The target was an HTH OST-type domain-containing protein from Gammaproteobacteria.

Target sequence, possibly a single domain: MSHKEIIHALFDEMASEMASFIKESQSGFNEGWVPATYIKDQLQLKKSAYPQGNKIDNETGWLFATLARYLQDKEKVDFKKIGGRSFYKCK

Starting nanobody, numbered sequentially rather than by an antibody scheme: QVQLQESGGGSVQAGGSLRLSCVASGSSIRNMRMDWYRQAPGKQRELVAGITRFGNENYGDFVKGRFTISRDNAKNTVYLQMDSLKPEDTAVYYCAALVISLERGVSVYWGHGTQVTVSS

A model of the two together, with the target as the first chain:
Amino acid sequence: MSHKEIIHALFDEMASEMASFIKESQSGFNEGWVPATYIKDQLQLKKSAYPQGNKIDNETGWLFATLARYLQDKEKVDFKKIGGRSFYKCK
Amino acid sequence: QVQLQESGGGSVQAGGSLRLSCVASGSSIRNMRMDWYRQAPGKQRELVAGITRFGNENYGDFVKGRFTISRDNAKNTVYLQMDSLKPEDTAVYYCAALVISLERGVSVYWGHGTQVTVSS
Repeated sequence: MSHKEIIHALFDEMASEMASFIKESQSGFNEGWVPATYIKDQLQLKKSAYPQGNKIDNETGWLFATLARYLQDKEKVDFKKIGGRSFYKCK
Repeated sequence: QVQLQESGGGSVQAGGSLRLSCVASGSSIRNMRMDWYRQAPGKQRELVAGITRFGNENYGDFVKGRFTISRDNAKNTVYLQMDSLKPEDTAVYYCAALVISLERGVSVYWGHGTQVTVSS
């Protein structure tokens, strides 16, 4: 495998792990909507190491934001925003 | 550490279907990412489909909904269902396993390949 192929495969695996965590967490939340803050806290994705301390989407943790957007673009999760808070639910 | 053996290749007319199988031995595939690649003569190898350990699927752009990857961890086997086959799908198809460990990083294991030939 090339580095390109391995990097894309590893990125898919990271996103899949987060989607699995969201799915497992849904029973603990109203109508299965998992808060972004809960995901970031439990997976320790609140403060990404690279680039250090940069905000990507009004929330800390660019890695979480990148994975969440990828899952949404792949139609693996639904997204909604209520009162300035972000929520995710597996499709 | 894991050995992969593909089967199910062969010749088929355009519009036909084939189902490829990849049987693993030596280790369980339960915690491995599994991929199908293909290589036509004179071309670079390209990703056809991948499936994560949790069953999330991804496909090369050329697949356009025609192929389906699946895994059966109990049988230590990965499948590629290939429908609506076209002559440009003619290639050797390879199964690959990715193993991630903290000690060694990423290790890749390849099968021997199975020939798929699609005639017009």

All structures and binding outcomes described here were computed, and none was measured.

## Round 1: Position 52

The first substitution was Thr52 to Gly, in the nanobody's CDR2. The threonine had rested against Asp12, Glu13 and Ser16 on a target helix and hydrogen-bonded to Ser16. The variant was a poorer predicted binder, and the starting design remained the incumbent, the best design so far. No reliable complex emerged. Glycine offers neither a hydroxyl nor side-chain surface, and both probably mattered here.

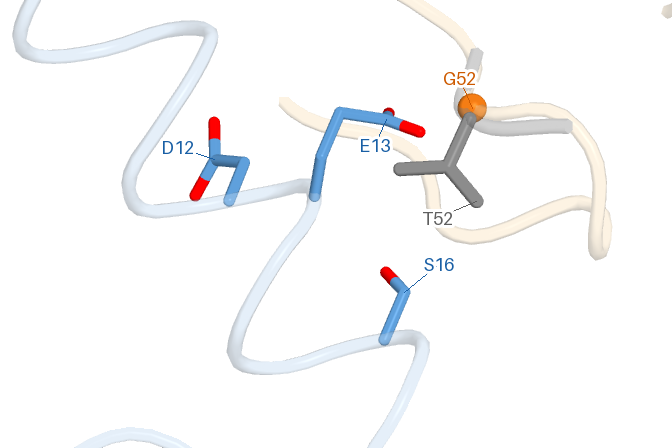
Thr52 to Gly beside target Asp12, Glu13 and Ser16, with the old side chain gray, the new residue orange and the target's residues blue. In every panel, a dashed line is a polar contact in that particular model; the text follows the consensus of the predictions, so the two can differ.

## Round 2: Position 33

Arg33 to Lys altered a CDR1 residue that lay against target Ala9 and Glu13 and formed salt bridges with Asp12 and Glu13. The calculation disfavored it and could not place the nanobody with confidence. Lysine keeps the charge, so the loss suggested a need for arginine's broad guanidinium group, which can engage two carboxylates at once.

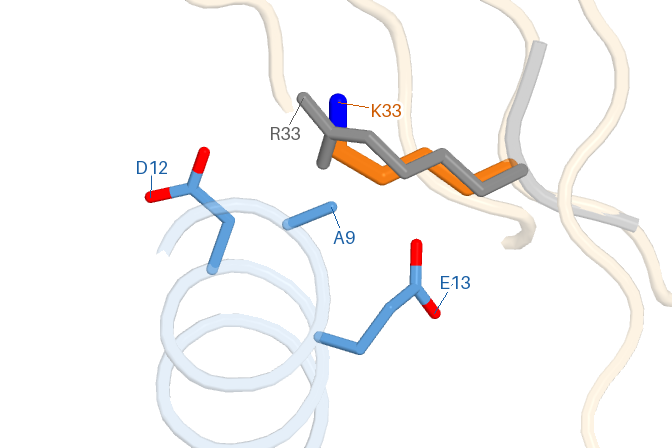
Arg33 to Lys, with target Ala9, Asp12 and Glu13.

## Round 3: Positions 54 and 58

Phe54 to His and Asn58 to Thr were made together in CDR2. The phenylalanine had leaned on target Glu17 and Ser20, while the asparagine only grazed Asp12.

The pair was predicted to bind far more tightly and became the incumbent. His54 kept the old contacts, reached target Ser16 and hydrogen-bonded to Glu17, while Thr58 hydrogen-bonded to Asp12. Hydrogen-bond donors plausibly suited this acidic surface, though the gain could not be divided between the substitutions.

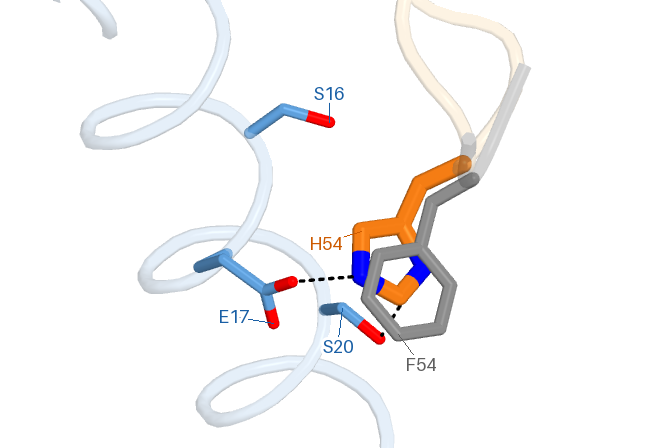
Phe54 to His, with target Ser16, Glu17 and Ser20.

## Round 4: Positions 33, 53 and 108

This round combined Arg33 to Ser, Arg53 to Gly and Val108 to Ile. Arg33 had paired with target Asp12 and Glu13. Arg53, in CDR2, had made a salt bridge with Glu17 and a backbone hydrogen bond with Glu13, and Val108, in CDR3, had touched Met1.

The result was a much poorer predicted binder, with no dependable binding mode. Removing two arginines from an acidic helix was the likeliest cause, although no substitution was isolated.

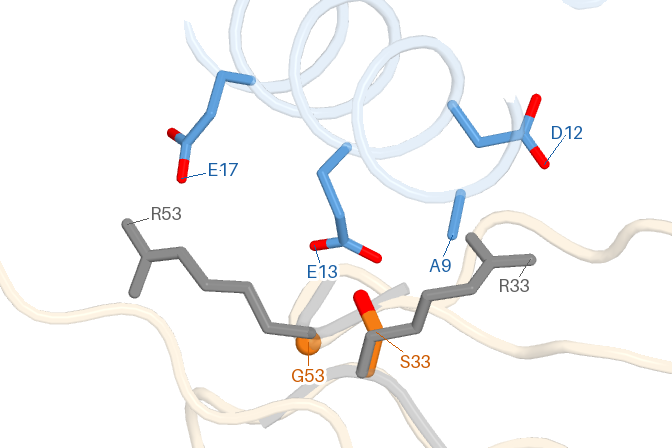
Arg33 to Ser and Arg53 to Gly, laid onto the incumbent's pose, with target Ala9, Asp12, Glu13 and Glu17.

## Round 5: Position 56

Asn56 to Asp changed a CDR2 residue that sat against target Ser16 and hydrogen-bonded to it. The calculation favored the substitution, and it was carried forward. Asp56 preserved both interactions and added a salt bridge to Lys76, in a target loop. The gain probably came from placing a charge near an opposite one with almost no change of shape.

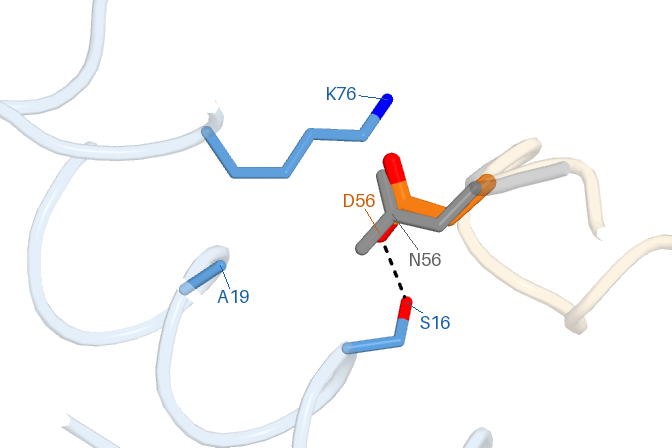
Asn56 to Asp, with target Ser16, Ala19 and Lys76.

## Round 6: Position 106

In CDR3, Val106 to Ile enlarged a side chain that contacted target Ile6 and Leu10. Predicted binding was essentially unchanged, and the valine was kept. Ile106 touched Leu10 but no longer Ile6, while the nanobody's Arg33 and Thr58 gained packing against target Asp12. This hydrophobic patch apparently had little use for extra bulk.

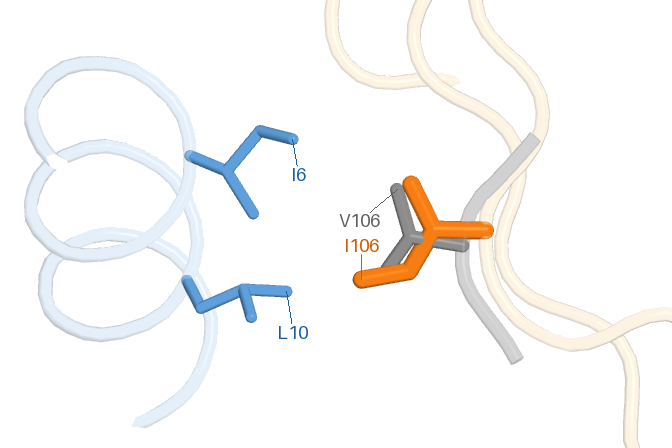
Val106 to Ile, with target Ile6 and Leu10.

## Round 7: Positions 52, 56 and 58

CDR2 received Thr52 to Ser, Asp56 to Trp and Thr58 to Lys. Thr52 had fitted against target Asp12, Glu13 and Ser16, and both it and Asp56 had hydrogen-bonded to Ser16. Asp56 had also paired with Lys76, and Thr58 had hydrogen-bonded to Asp12.

The variant was predicted to bind more weakly. Ser52 kept its hydrogen bond but lost its packing. Trp56 spread over target Ser16, Ala19, Leu71 and Lys76, giving up the hydrogen bond and salt bridge. Lys58 formed a salt bridge with Asp12, and Arg53 regained a backbone hydrogen bond with Glu13. The new contacts seemingly did not repay the losses, but no single substitution could be blamed.

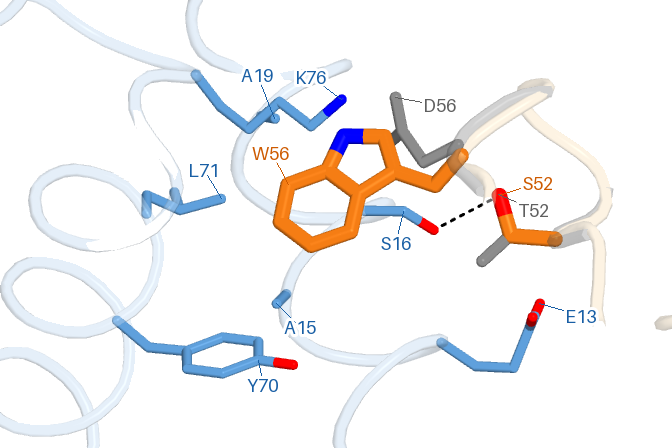
Asp56 to Trp and Thr52 to Ser, with target residues including Glu13, Ser16, Ala19, Leu71 and Lys76.

## Round 8: Position 53

Arg53 to Tyr replaced the nanobody's salt-bridge partner for target Glu17. The calculation strongly disfavored it. Tyr53 still hydrogen-bonded to Glu17 and also lay against Glu13, which suggested that a neutral donor could not stand in for a positive charge among these glutamates.

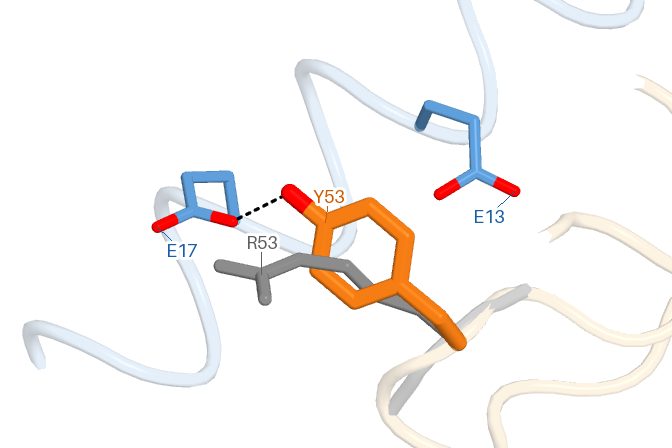
Arg53 to Tyr, with target Glu13 and Glu17.

## Round 9: Positions 106 and 108

Val106 to Thr and Val108 to Ala changed the CDR3 residues resting on target Ile6 and Leu10 and on Met1, respectively. The variant was neither a better nor a poorer predicted binder, so the incumbent stood. Thr106 only brushed its neighbors, while Ala108 still reached Met1. Close packing by these valines evidently contributed little.

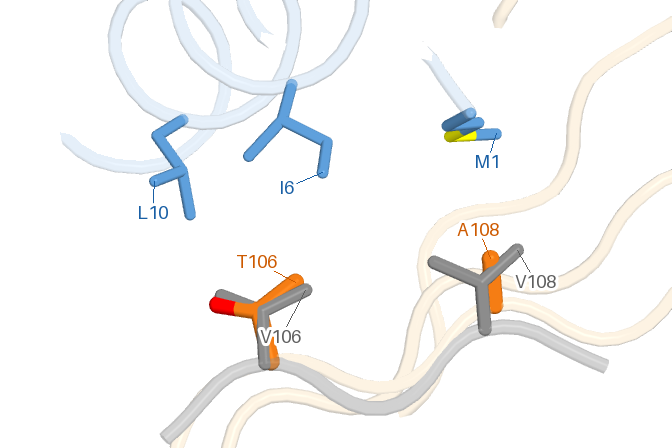
Val106 to Thr and Val108 to Ala, with target Met1, Ile6 and Leu10.

## Round 10: Positions 33 and 35

Arg33 to Leu was paired with Asp35 to Ser in CDR1. The arginine had bridged target Asp12 and Glu13, and the aspartate had scarcely reached Met1.

Predicted binding was far weaker. Leu33 retained packing against Ala9 and Glu13 without the salt bridges, and Ser35 remained marginal. Elsewhere, the nanobody's Thr52 lost contact with Asp12, Asp56 its salt bridge with Lys76, and Leu98 its packing on Met1. Losing the arginine probably loosened the wider interface, though Ser35 may have contributed.

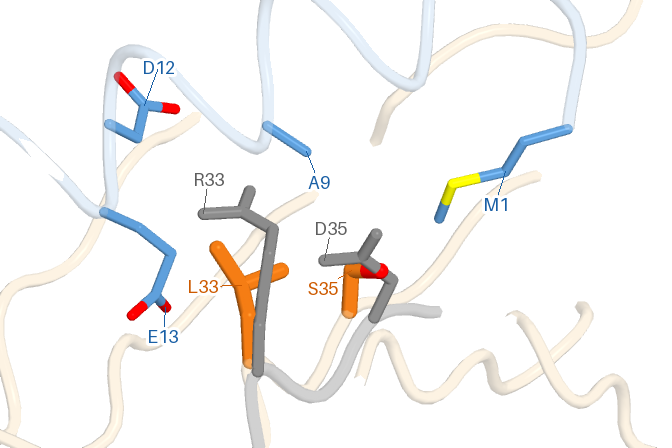
Arg33 to Leu and Asp35 to Ser, with target Met1, Ala9, Asp12 and Glu13.

## Round 11: Position 33

Arg33 to Val, made alone, put a short hydrophobic side chain where the arginine had met target Ala9, Asp12 and Glu13. It gave a far poorer predicted binder whose placement was uncertain. Taken with the lysine result, this implied that the site needed both the charge and the shape of arginine.

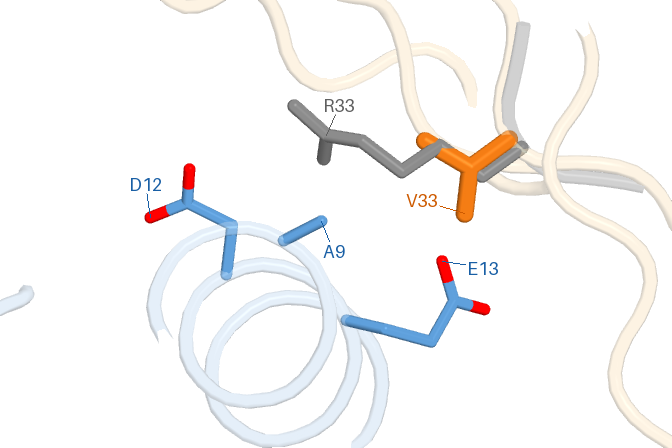
Arg33 to Val, with target Ala9, Asp12 and Glu13.

## Round 12: Positions 35 and 98

Asp35 to Gln accompanied Leu98 to His, in CDR3. The aspartate had grazed target Met1, and the leucine had packed against it.

The pair was heavily disfavored by the calculation. Gln35 lightly touched Met1 and Ala9, and His98 still lay against Met1, so the contacts did not explain the loss. A polar ring may have suited this nonpolar spot poorly, but that was not tested separately.

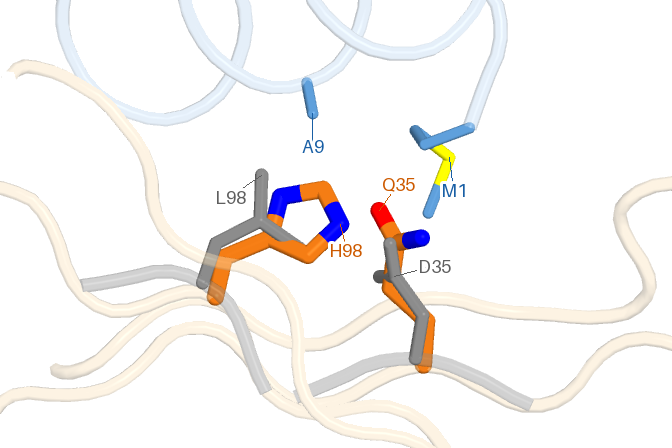
Leu98 to His and Asp35 to Gln, with target Met1 and Ala9.

## Round 13: Position 52

Thr52 to Arg introduced a long cation where the threonine had nestled against target Asp12, Glu13 and Ser16. The variant was predicted to bind much more weakly, and no credible complex was found. Despite the nearby acids, there was probably too little room for arginine. With smaller residues also faring poorly, threonine appeared to be a close fit.

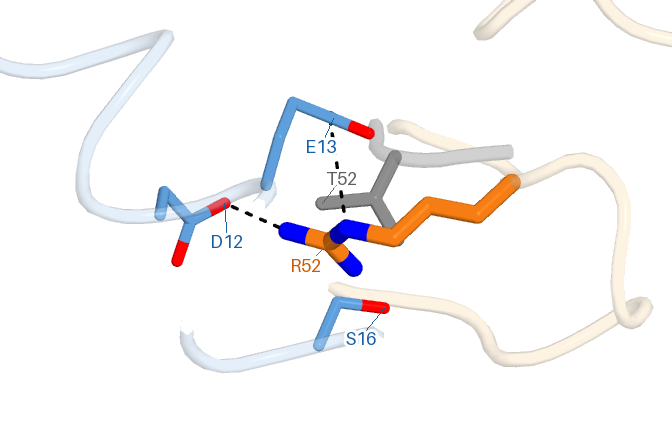
Thr52 to Arg, with target Asp12, Glu13 and Ser16.

## Round 14: Position 108

Val108 to Thr exchanged a methyl for a hydroxyl in a CDR3 side chain touching target Met1. The calculation had no clear preference, and the valine stayed. Thr108 kept that contact and added Ile6. As with alanine earlier, the position seemed tolerant of small residues.

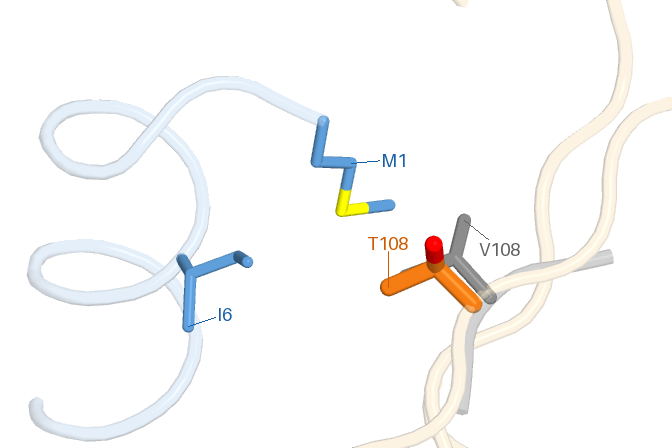
Val108 to Thr, with target Met1 and Ile6.

## Round 15: Positions 58 and 98

Thr58 to Ser and Leu98 to Arg altered the nanobody's hydrogen-bond partner for target Asp12 and one of its contacts with Met1. This was a much poorer predicted binder, lacking a well-defined pose. Serine keeps a hydroxyl, so a long, charged side chain facing nonpolar target residues was the more plausible culprit, though the effects were not separated.

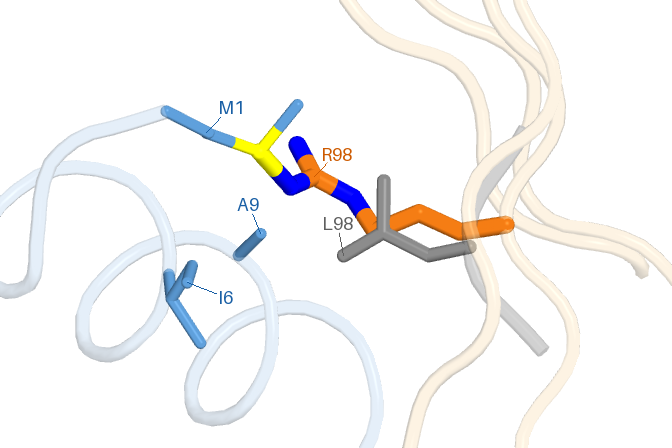
Leu98 to Arg, with target Met1, Ile6 and Ala9.

## Round 16: Positions 102, 103 and 107

Leu102 to Arg, Glu103 to Arg and Ser107 to Leu changed CDR3 residues that had no persistent contact with the target. The variant was predicted to bind more tightly and became the incumbent.

The new residues made no steady contact either, and the nanobody's Leu98 eased away from target Met1, so contacts did not account for the gain. Added positive charge may have attracted the acidic target surface from a distance, or the loop's conformation may have shifted.

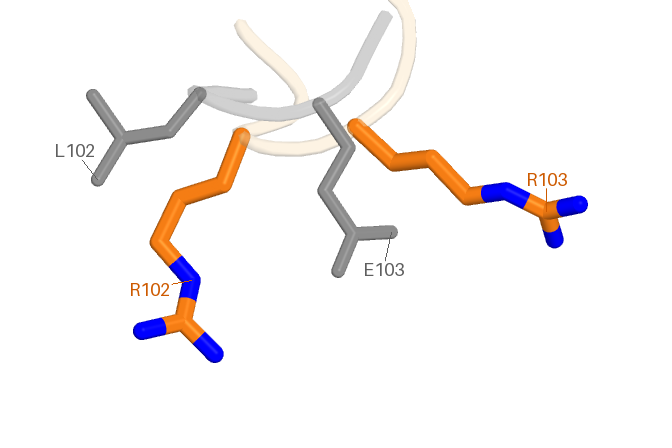
Leu102 to Arg and Glu103 to Arg, with no target residue near enough to be drawn.

## Round 17: Position 98

Leu98 to Trp enlarged a CDR3 residue that by then only skimmed target Met1, Ala9 and Leu10. The calculation disfavored it. Trp98 pressed against Met1, Ile6 and Ala9, but the nanobody's Thr52 lost its packing on target Asp12. The large ring may have gained local contact at the expense of the fit elsewhere.

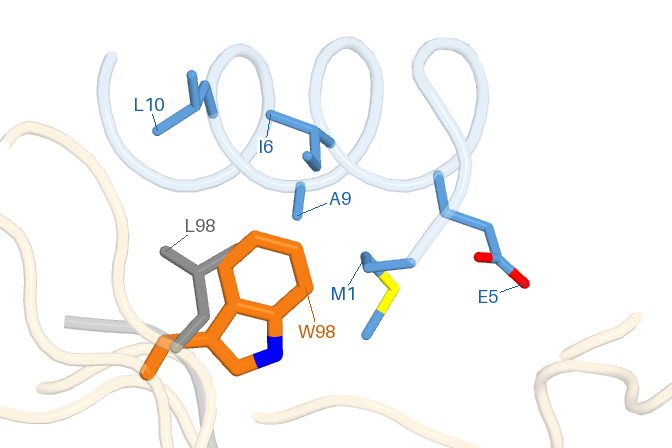
Leu98 to Trp, with target Met1, Glu5, Ile6, Ala9 and Leu10.

## Round 18: Positions 53 and 56

Arg53 to Tyr was combined with Asp56 to His. These CDR2 residues had formed salt bridges with target Glu17 and Lys76, respectively, and Asp56 had also bonded to Ser16.

Much weaker binding was predicted. Tyr53 hydrogen-bonded to Glu17, His56 kept the Ser16 interactions and Thr58 gained packing on Asp12, but both salt bridges were gone. Tyrosine alone had been very costly in round 8, so the histidine's share was uncertain.

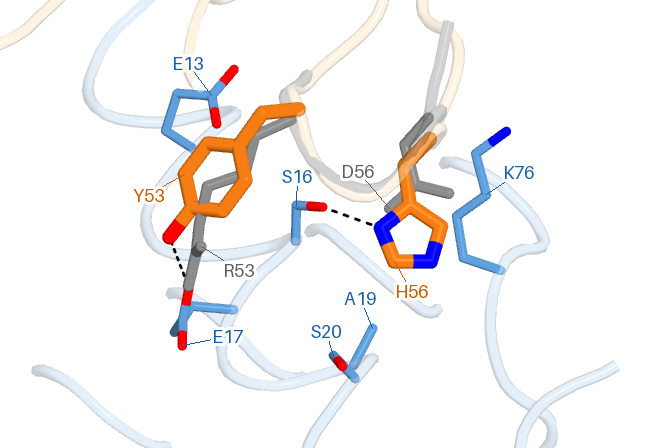
Asp56 to His and Arg53 to Tyr, with target residues including Glu13, Ser16, Glu17 and Lys76.

## The resulting design

The best design was the incumbent from round 16, carrying Phe54 to His, Asn56 to Asp, Asn58 to Thr, Leu102 to Arg, Glu103 to Arg and Ser107 to Leu. It was a far better predicted binder than the starting nanobody, and its interface was modelled with confidence.

Its sequence: QVQLQESGGGSVQAGGSLRLSCVASGSSIRNMRMDWYRQAPGKQRELVAGITRHGDETYGDFVKGRFTISRDNAKNTVYLQMDSLKPEDTAVYYCAALVISRRRGVLVYWGHGTQVTVSS

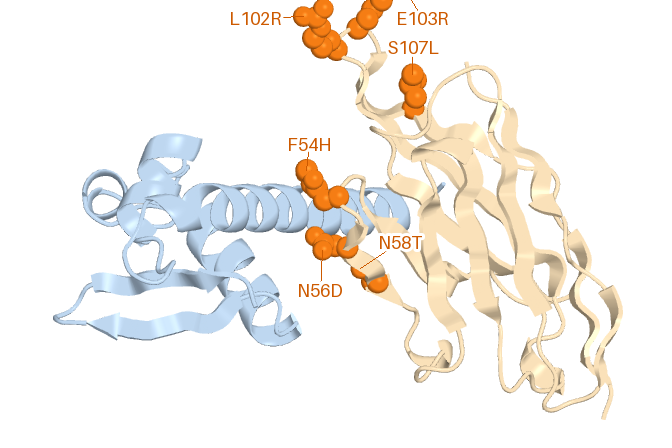
The whole final complex, with the target pale blue, the nanobody pale orange and side chains that differ from the start as orange spheres.

## What the predictions favored

The predictions favored a binder matched to the target's acidic helix, with arginine at 33 for Asp12 and Glu13, arginine at 53 for Glu17, and a snug threonine at 52 for Ser16. Around these, they favored aspartate at 56 for target Lys76 and, as a pair, the hydrogen-bond donors His54 and Thr58. In the final model, the nanobody's Thr58 and the backbone of Glu57 also bonded to target Lys74.

Near target Met1, Ile6 and Leu10, leucine at binder position 98 fared best, while 106 and 108 tolerated conservative changes without gain. The nanobody's Ile100 on Leu10, and its framework residues Tyr37, Arg45 and Trp110 around Met1 and Glu5, were never varied. A more positive CDR3 was favored, though only together with Leu107 and for uncertain reasons.

The changes to avoid were replacing Arg33 (even with lysine) or Arg53, resizing Thr52, and putting a bulky or, probably, polar residue at 98. Additional contacts did not improve predicted binding when they came at the cost of a well-placed salt bridge.